Side-chain swaps in a minibinder for a DUF3127 protein

The target is a DUF3127 domain-containing protein from Bacteroidota, or possibly one domain of it.

Target sequence: MHITGKLFEIGPPQQVSESFKKRNFVVEYIENPQYPEYISFELIQDKCDLLDGFTEKEEITVHFNLRGRKWTNPEGVVKYFNALQAWRLEKSNKSNDAAASNLSPSDLEDDLPF

Starting binder sequence: PLSEAERARRTREIFASFNRQLAARGLRPVELPPASRDDAVMFYEPVAALARRIGNDEGLRAFVELIAQ

Structure prediction before any mutation:
């Protein structure tokens, strides 16, 4: 699966143990300009380095696996959790004609809290 | 990298420890997470929360080492 959006946030590397690291990043994904979506992806182990050479505000394409699991806790309550595990990042090298884009700043500057 | 069979074996051992401690507290056993590394990493946070709840730091350490490989 893949999506294209703006690299909105680059999370810090998290060293969970001496041998295990992970990292999160957020992509701003817009289908409806009034309601931007902020999608968190995870990178695990050596994939944490995929963010090297990327900067916030770049348009990128994220290739990921959509993972979902359910798990019954010790009280018998079913919990659901999802992960978007990124395995490839690509820069959008086209001039994002942001000055000519219909994603104009007015739609993103209306003081939406998202 | 560990084989899928070795991951399954280690997962069973780790969660036998968790489930033994849950049973001692009168709680239900938890389902084993999948053996595949990409799936098992999704369980880090719920396993860490479980380990904290029942005081199984050794079980958490073993799980983290397993998913690191």
């Amino acid at each position: 699966m893949h999506i294209t959006g703006k690299l909105f946030e680059i999370g810090p590397p998290q060293q969970v143990s001496e041998s295990f690291k992970k990292r999160n990043f957020v992509v701003e994904y817009i289908e409806n300009p009034q309601y931007p979506e902020y999608i968190s992806f995870e990178l695990i182990q050596d994939k944490c380095d995929l963010l090297d050479g990327f900067t916030e505000k770049e348009e990128i394409t994220v290739h990921f696996n959509l993972r979902g699991r359910k798990w019954t806790n010790p009280e018998g309550v079913v919990k659901y959790f999802n992960a978007l595990q990124a395995w490839r990042l690509e820069k959008s090298n086209k001039s994002n004609d942001a000055a000519a884009s219909n994603l104009s700043p007015s739609d993103l500057e209306d003081d939406l809290p998202f | 990298p560990l084989s899928e069979a070795e991951r399954a074996r280690r997962t069973r051992e780790i969660f036998a420890s968790f489930n033994r401690q849950l049973a001692a507290r009168g709680l239900r056993p938890v389902e084993l997470p999948p053996a595949s590394r990409d799936d098992a990493v999704m369980f880090y946070e719920p396993v860490a929360a479980l380990a904290r709840r029942i005081g199984n730091d050794e079980g958490l350490r073993a799980f983290v080492e397993l998913i690191a490989q």

All structures and binding effects described here are computed predictions, and none is measured.

What does V30G/F43V do to the starting binder? Its loop residue V30 touches target W71 and P74, while F43, in helix 2, lies against target R69, W71 and F81. The pair is predicted to weaken binding greatly, and the variant cannot be placed reliably on the target. Both swaps remove nonpolar bulk, probably leaving target W71 poorly covered. The starting design remains the parent sequence.

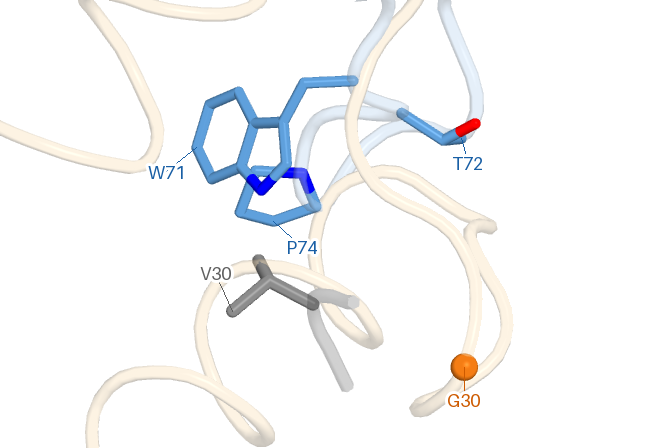
V30G, overlaid on the parent's pose near target W71, T72 and P74, with the old side chain gray, the new one orange and target residues blue. These views use one predicted model apiece and draw its polar contacts as dashes; a bond that most other predictions lack is treated as absent in the text.

How does P33S/D39H fare? Binder P33 sits in a loop without steady target contact, and D39, in helix 2, forms salt bridges with target R67 and R69. These swaps are predicted to strengthen binding. S33 also stays clear of the target, while H39 rests against both arginines and hydrogen-bonds to R69. Binder F15 and V47 now reach target W71, though binder E31 loses its backbone hydrogen bond there. A ring may suit the flat arginine groups better than a carboxylate does, but either swap could be responsible. Both enter the parent sequence.

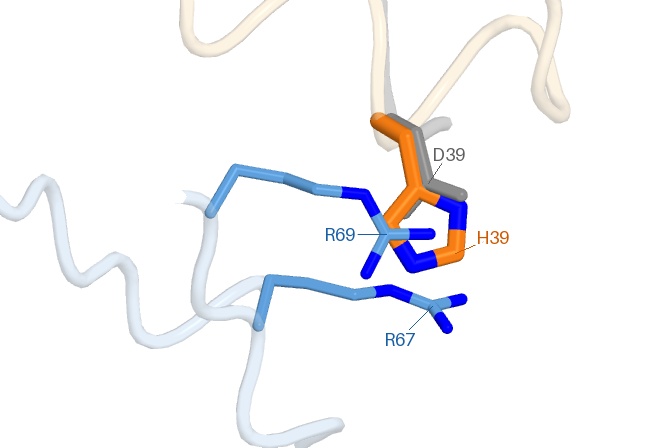
D39H beside target R67 and R69.

What follows from L50K/E65D? In the binder, L50 of helix 2 only grazes target P74, and E65 of helix 3 hydrogen-bonds to target S19. Predicted binding weakens sharply, with no dependable binding arrangement, so neither swap is kept. Aspartate may be too short to reach the serine, or lysine may bring charge into a nonpolar spot.

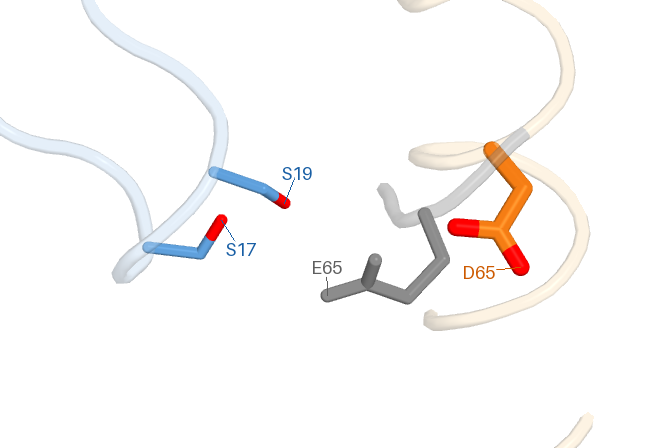
E65D, overlaid on the parent's pose near target S17 and S19.

What is the effect of R28P/D38E? The binder's loop residue R28 shares a backbone-to-backbone hydrogen bond with target P74. Its D38, in helix 2, has a salt bridge to target R67 and a backbone hydrogen bond with target Q85. The trial is predicted to weaken binding and is set aside. P28 touches P74 without the hydrogen bond, as expected of a residue lacking an amide hydrogen, and binder L27 loses contact with P74. E38 holds on to Q85 but gives up the salt bridge. Either lost polar link could account for the decline.

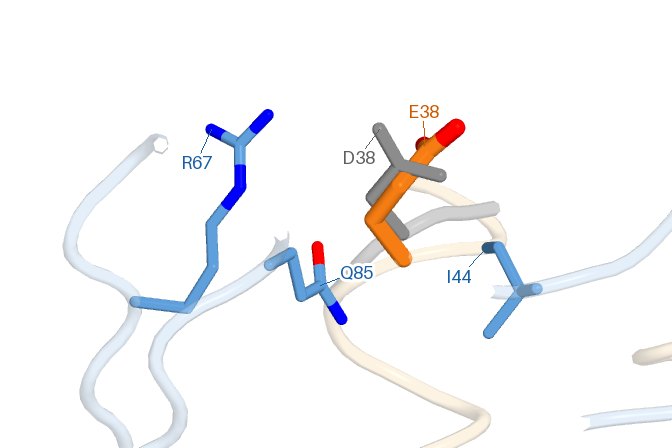
D38E with target I44, R67 and Q85.

How does the binder respond to L27T/V41L/E65T? Its L27 leans on target P74, V41 in helix 2 meets target F20 and I44, and E65 bonds to target S19. Binding is predicted to weaken severely, and the model finds no convincing complex. Threonine offers less nonpolar surface at 27 and less reach at 65, while leucine may crowd position 41. These possibilities cannot be separated, and the parent sequence stands.

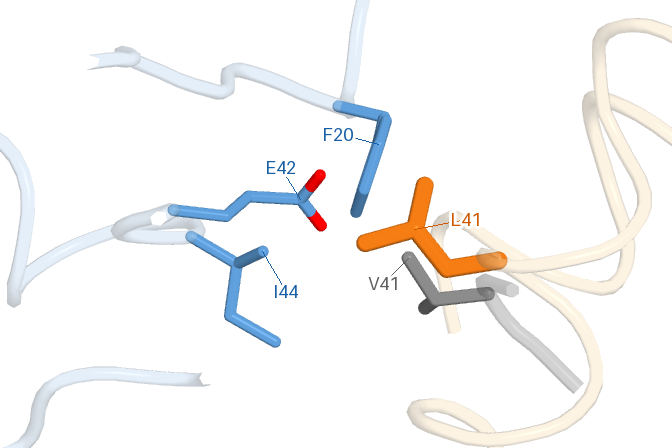
V41L near target F20, E42 and I44.

What comes of V30I/I67L? Binder V30 contacts target W71 and P74, and binder I67, in helix 3, contacts target F20. Together they are predicted to strengthen binding. I30 retains both neighbors and adds target N73, while L67 stays against F20. Elsewhere, binder V64 gains target V16 and binder F15 leaves W71. The extra carbon at 30 may fill the space beside W71 more fully, though its effect is not isolated. Both swaps carry forward.

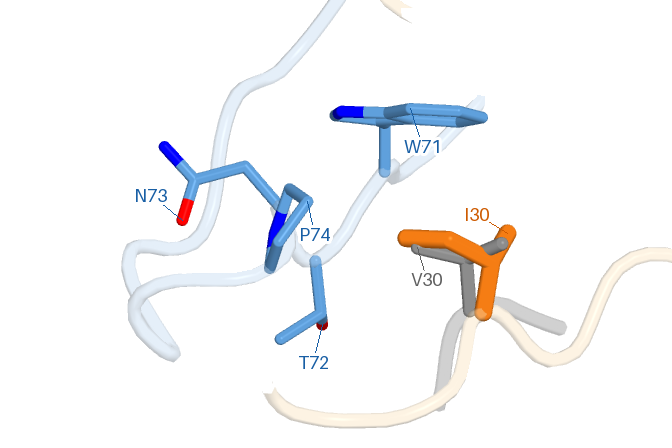
V30I with target W71, T72, N73 and P74.

What about M42L/Y44L, both in the binder's helix 2? M42 nestles among target R67, G68, R69, F81, N82 and A83, and Y44 touches target V16. The prediction is stronger binding, making this variant the parent sequence. L42 keeps those neighbors except N82, L44 still meets V16, and binder L32 reaches target W71. Leucine is less flexible than methionine and may cost less to fix in place, while the small V16 may need no aromatic partner. The contacts alone do not explain the gain.

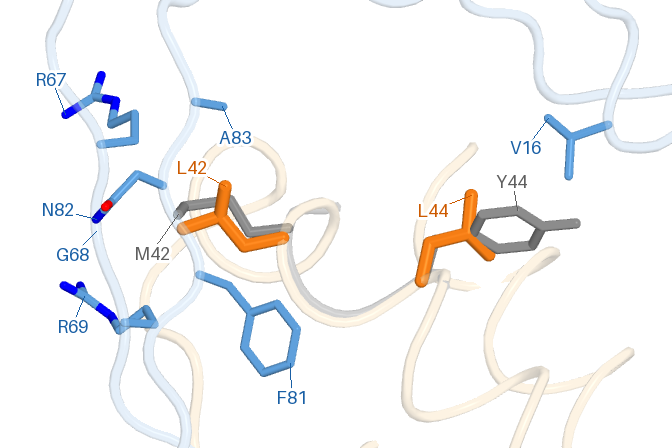
M42L and Y44L with target V16, R67, G68, R69, F81, N82 and A83.

Where does H39D/L67I lead? Binder H39 lies along target R67 and R69, hydrogen-bonding to the latter, and binder L67 touches target F20. Restoring both starting residues is predicted to weaken binding greatly, so the parent sequence is unchanged. D39 recovers its salt bridges and I67 still meets F20, while binder I30 loses target N73. These contacts give no clear reason for so large a drop. Possibly the charge pairing fails to repay the cost of stripping water from aspartate.

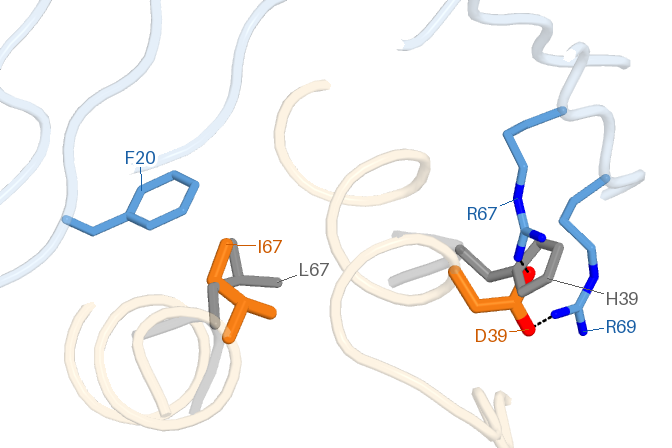
H39D and L67I with target F20, R67 and R69.

What happens with R28P/L42Y? Binder R28 has its backbone bond to target P74 and touches target G76, while binder L42 sits over target R67, G68, R69, F81 and A83. A large weakening of binding is predicted, with no trustworthy placement, and the pair is dropped. An earlier variant with P28 still docked, so suspicion falls more on tyrosine, which may be too bulky for the site at 42.

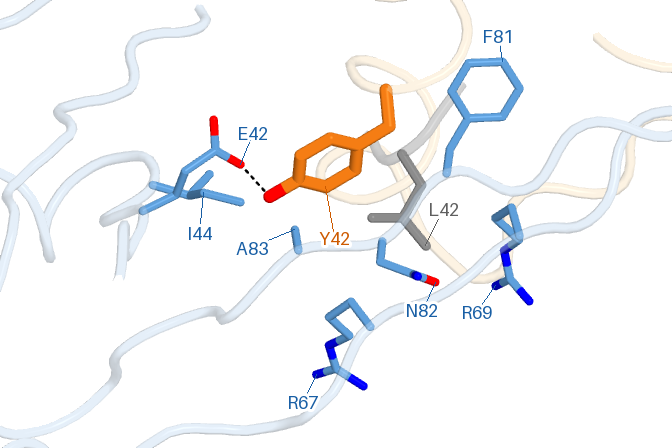
L42Y with target E42, I44, R67, R69, F81, N82 and A83.

How does R28I/P46R turn out? Binder R28 contacts target P74 and G76, and P46, in the binder's helix 2, rests against target W71 and F81. This trial is predicted to weaken binding markedly and leaves the binder's position uncertain. A long, charged arginine may fit poorly where compact proline meets the aromatic rings, although isoleucine could also disturb the loop. Neither swap stays.

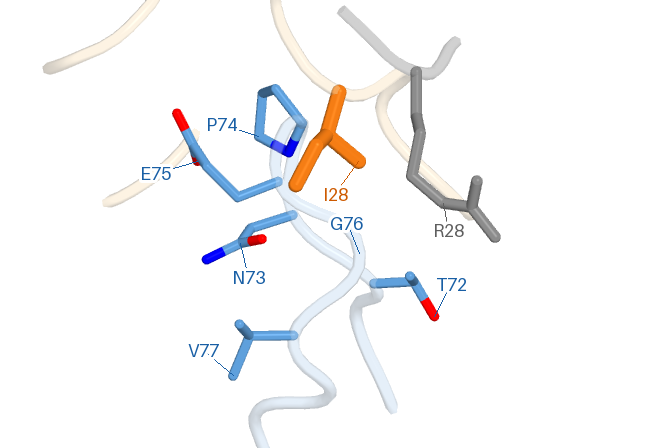
R28I, overlaid on the parent's pose near target T72 through V77.

What does L42Y/L44F bring? Binder L42 occupies the patch around target G68, F81 and A83, and binder L44 touches target V16. The modelled binding is far weaker, without a credible docked structure, and the parent sequence holds. The starting design accommodates a tyrosine at 44, so excess bulk at 42 again seems the likelier cause.

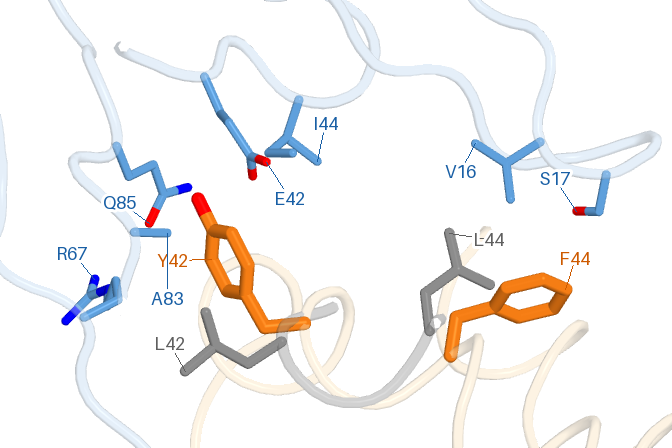
L42Y and L44F with target V16, S17, E42, I44, R67, A83 and Q85.

And L42Q/E65I? Binder L42 covers that same patch, while binder E65 hydrogen-bonds to target S19. The swaps are predicted to weaken binding greatly, yield no reliable complex and are discarded. Glutamine is close to methionine in size, so its polarity may be the difficulty at 42. Isoleucine, however, also removes the side-chain hydrogen bond at 65.

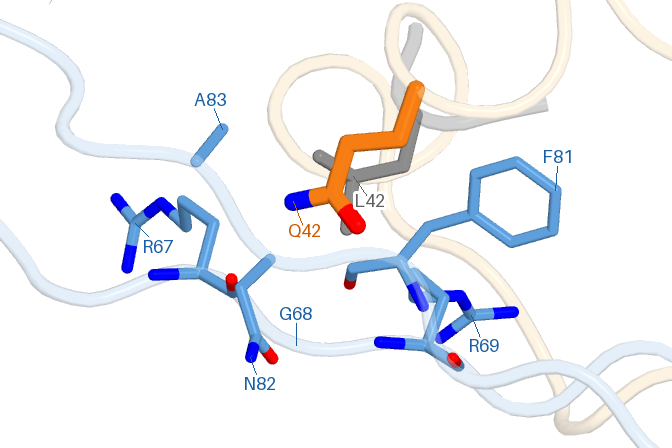
L42Q among target R67, G68, R69, F81, N82 and A83.

What results from L27I/R53K? Binder L27 touches target P74, and R53, in the binder's helix 2, forms a salt bridge with target E75. Predicted binding weakens, so the parent sequence stays. I27 still meets P74, but K53 makes no lasting target contact, and binder R28 loses its backbone bond to P74. Binder F15 and F43 gain contacts, apparently without compensating. Lysine keeps the charge yet may lack the reach and geometry needed for E75.

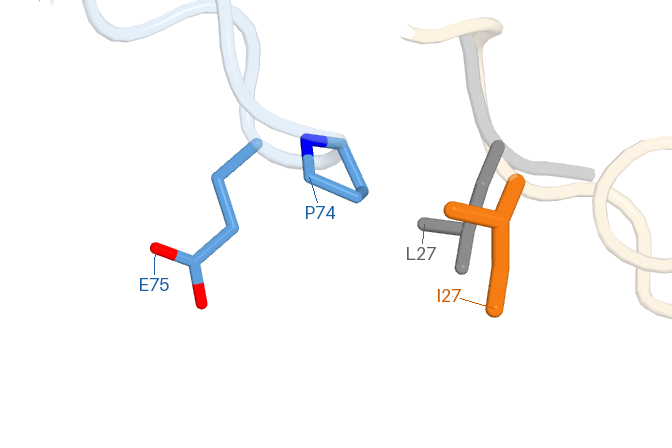
L27I beside target P74 and E75.

How does R28W/H39D/L67I compare with the parent sequence? Binder R28 meets target P74 and G76, H39 lies against target R67 and R69, and L67 touches target F20. The combination is predicted to weaken binding substantially and is not kept. W28 preserves the backbone bond and adds target T72, D39 forms a salt bridge only with R69, and I67 remains on F20. Binder I30 loses target N73 and P74. H39D/L67I already fares poorly without tryptophan, so that pair may explain the result.

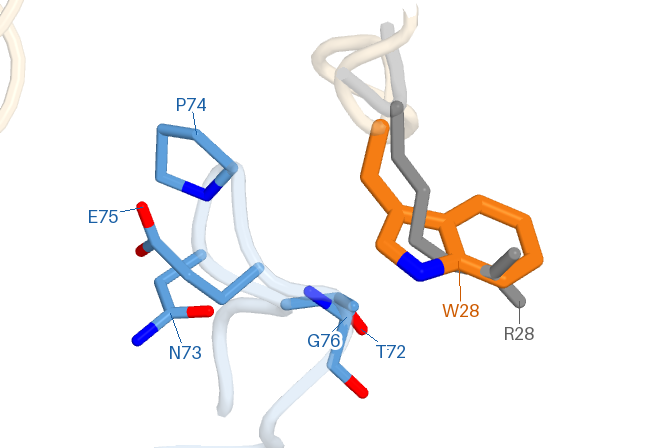
R28W with target T72, N73, P74, E75 and G76.

What changes with L44F/R53F? Binder L44 contacts target V16, and binder R53 pairs with target E75. Much weaker binding is predicted, and no well-defined complex emerges, so both swaps are left behind. Phenylalanine cannot form the salt bridge at 53, a plausible cause, although F44 may contribute.

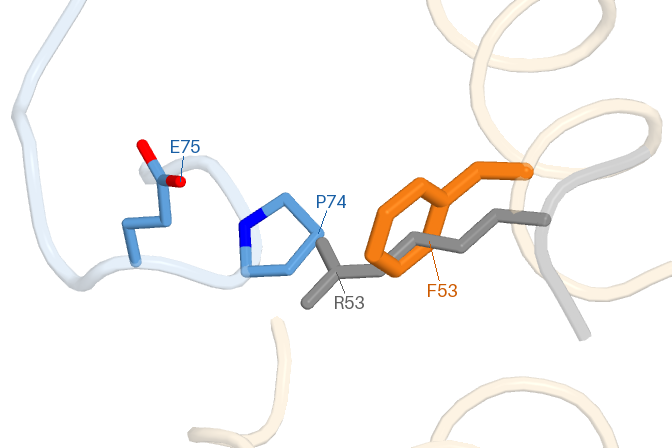
R53F near target P74 and E75.

What does I30L/A40L/L67I do? Binder I30 touches target W71, N73 and P74, A40 in helix 2 has no steady target contact, and L67 meets target F20. These swaps are predicted to strengthen binding, and all join the parent sequence. L30 touches only W71, L40 stays off the target, and I67 keeps F20. Binder P34 gains a backbone hydrogen bond with target R69 as H39 loses its own bond there, and binder F43 and L50 reach target K70 and P74, respectively. The loop may settle more favorably, or L40 may support the binder's fold. Since I67 is tolerated here, H39D becomes the stronger suspect in the earlier losses with H39D/L67I.

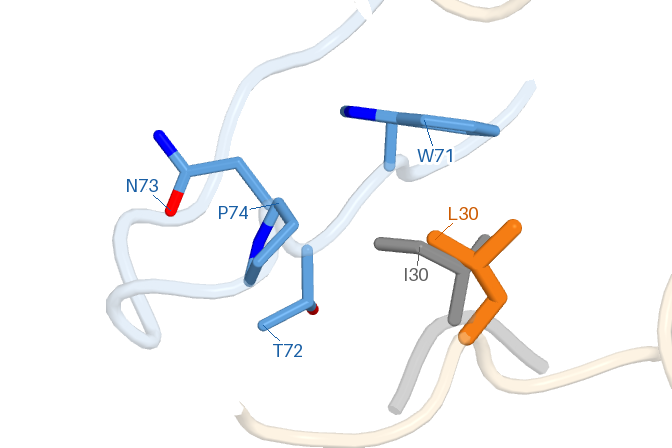
I30L with target W71, T72, N73 and P74.

What is the outcome of L42K/E65N? Binder L42 lies among target R67, G68, R69, F81, N82 and A83, and binder E65 bonds to target S19. The pair is predicted to weaken binding sharply, with no secure placement, and is not adopted. Lysine would bring positive charge close to the target's arginines, while asparagine may fall short of S19.

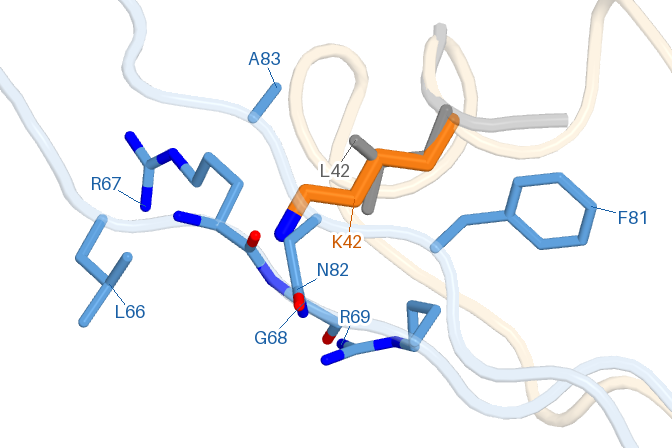
L42K, overlaid on the parent's pose near target L66 through R69 and F81 through A83.

Which design ranks best overall? It is the start with V30L/P33S/D39H/A40L/M42L/Y44L. Its interface is modelled with confidence, and its predicted binding is far stronger than that of the starting design.

Final binder sequence: PLSEAERARRTREIFASFNRQLAARGLRPLELSPASRDHLVLFLEPVAALARRIGNDEGLRAFVELIAQ

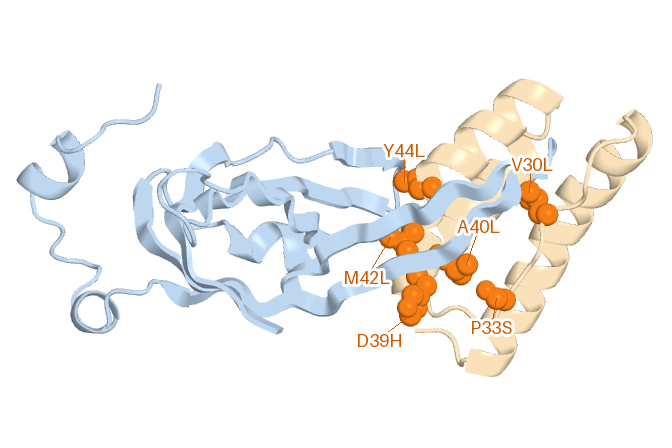
The final complex, with the target pale blue, the binder pale orange and side chains that differ from the start as orange spheres.

What does this target want from a binder? The predictions favor nonpolar side chains of moderate size along its strands. Binder position 42, over target G68, F81 and A83, suits leucine or methionine, while variants with tyrosine, glutamine or lysine fare badly. Around target W71, the favored designs have leucine or isoleucine at binder position 30, along with F43 and P46. Binder V41 and an isoleucine or leucine at 67 cover target F20, binder L44 meets target V16, and binder L27 rests on target P74.

Among polar contacts, the predictions favor histidine over aspartate at binder position 39, despite the neighboring target arginines. They also favor retaining binder D38 for target R67, R53 for target E75, E65 for target S19, and the backbone bond from R28 to target P74. They argue against shrinking the side chains around target W71, putting proline at binder position 28, or assuming that an equal charge preserves a salt bridge. Because every trial combines swaps, each single-position preference remains an inference.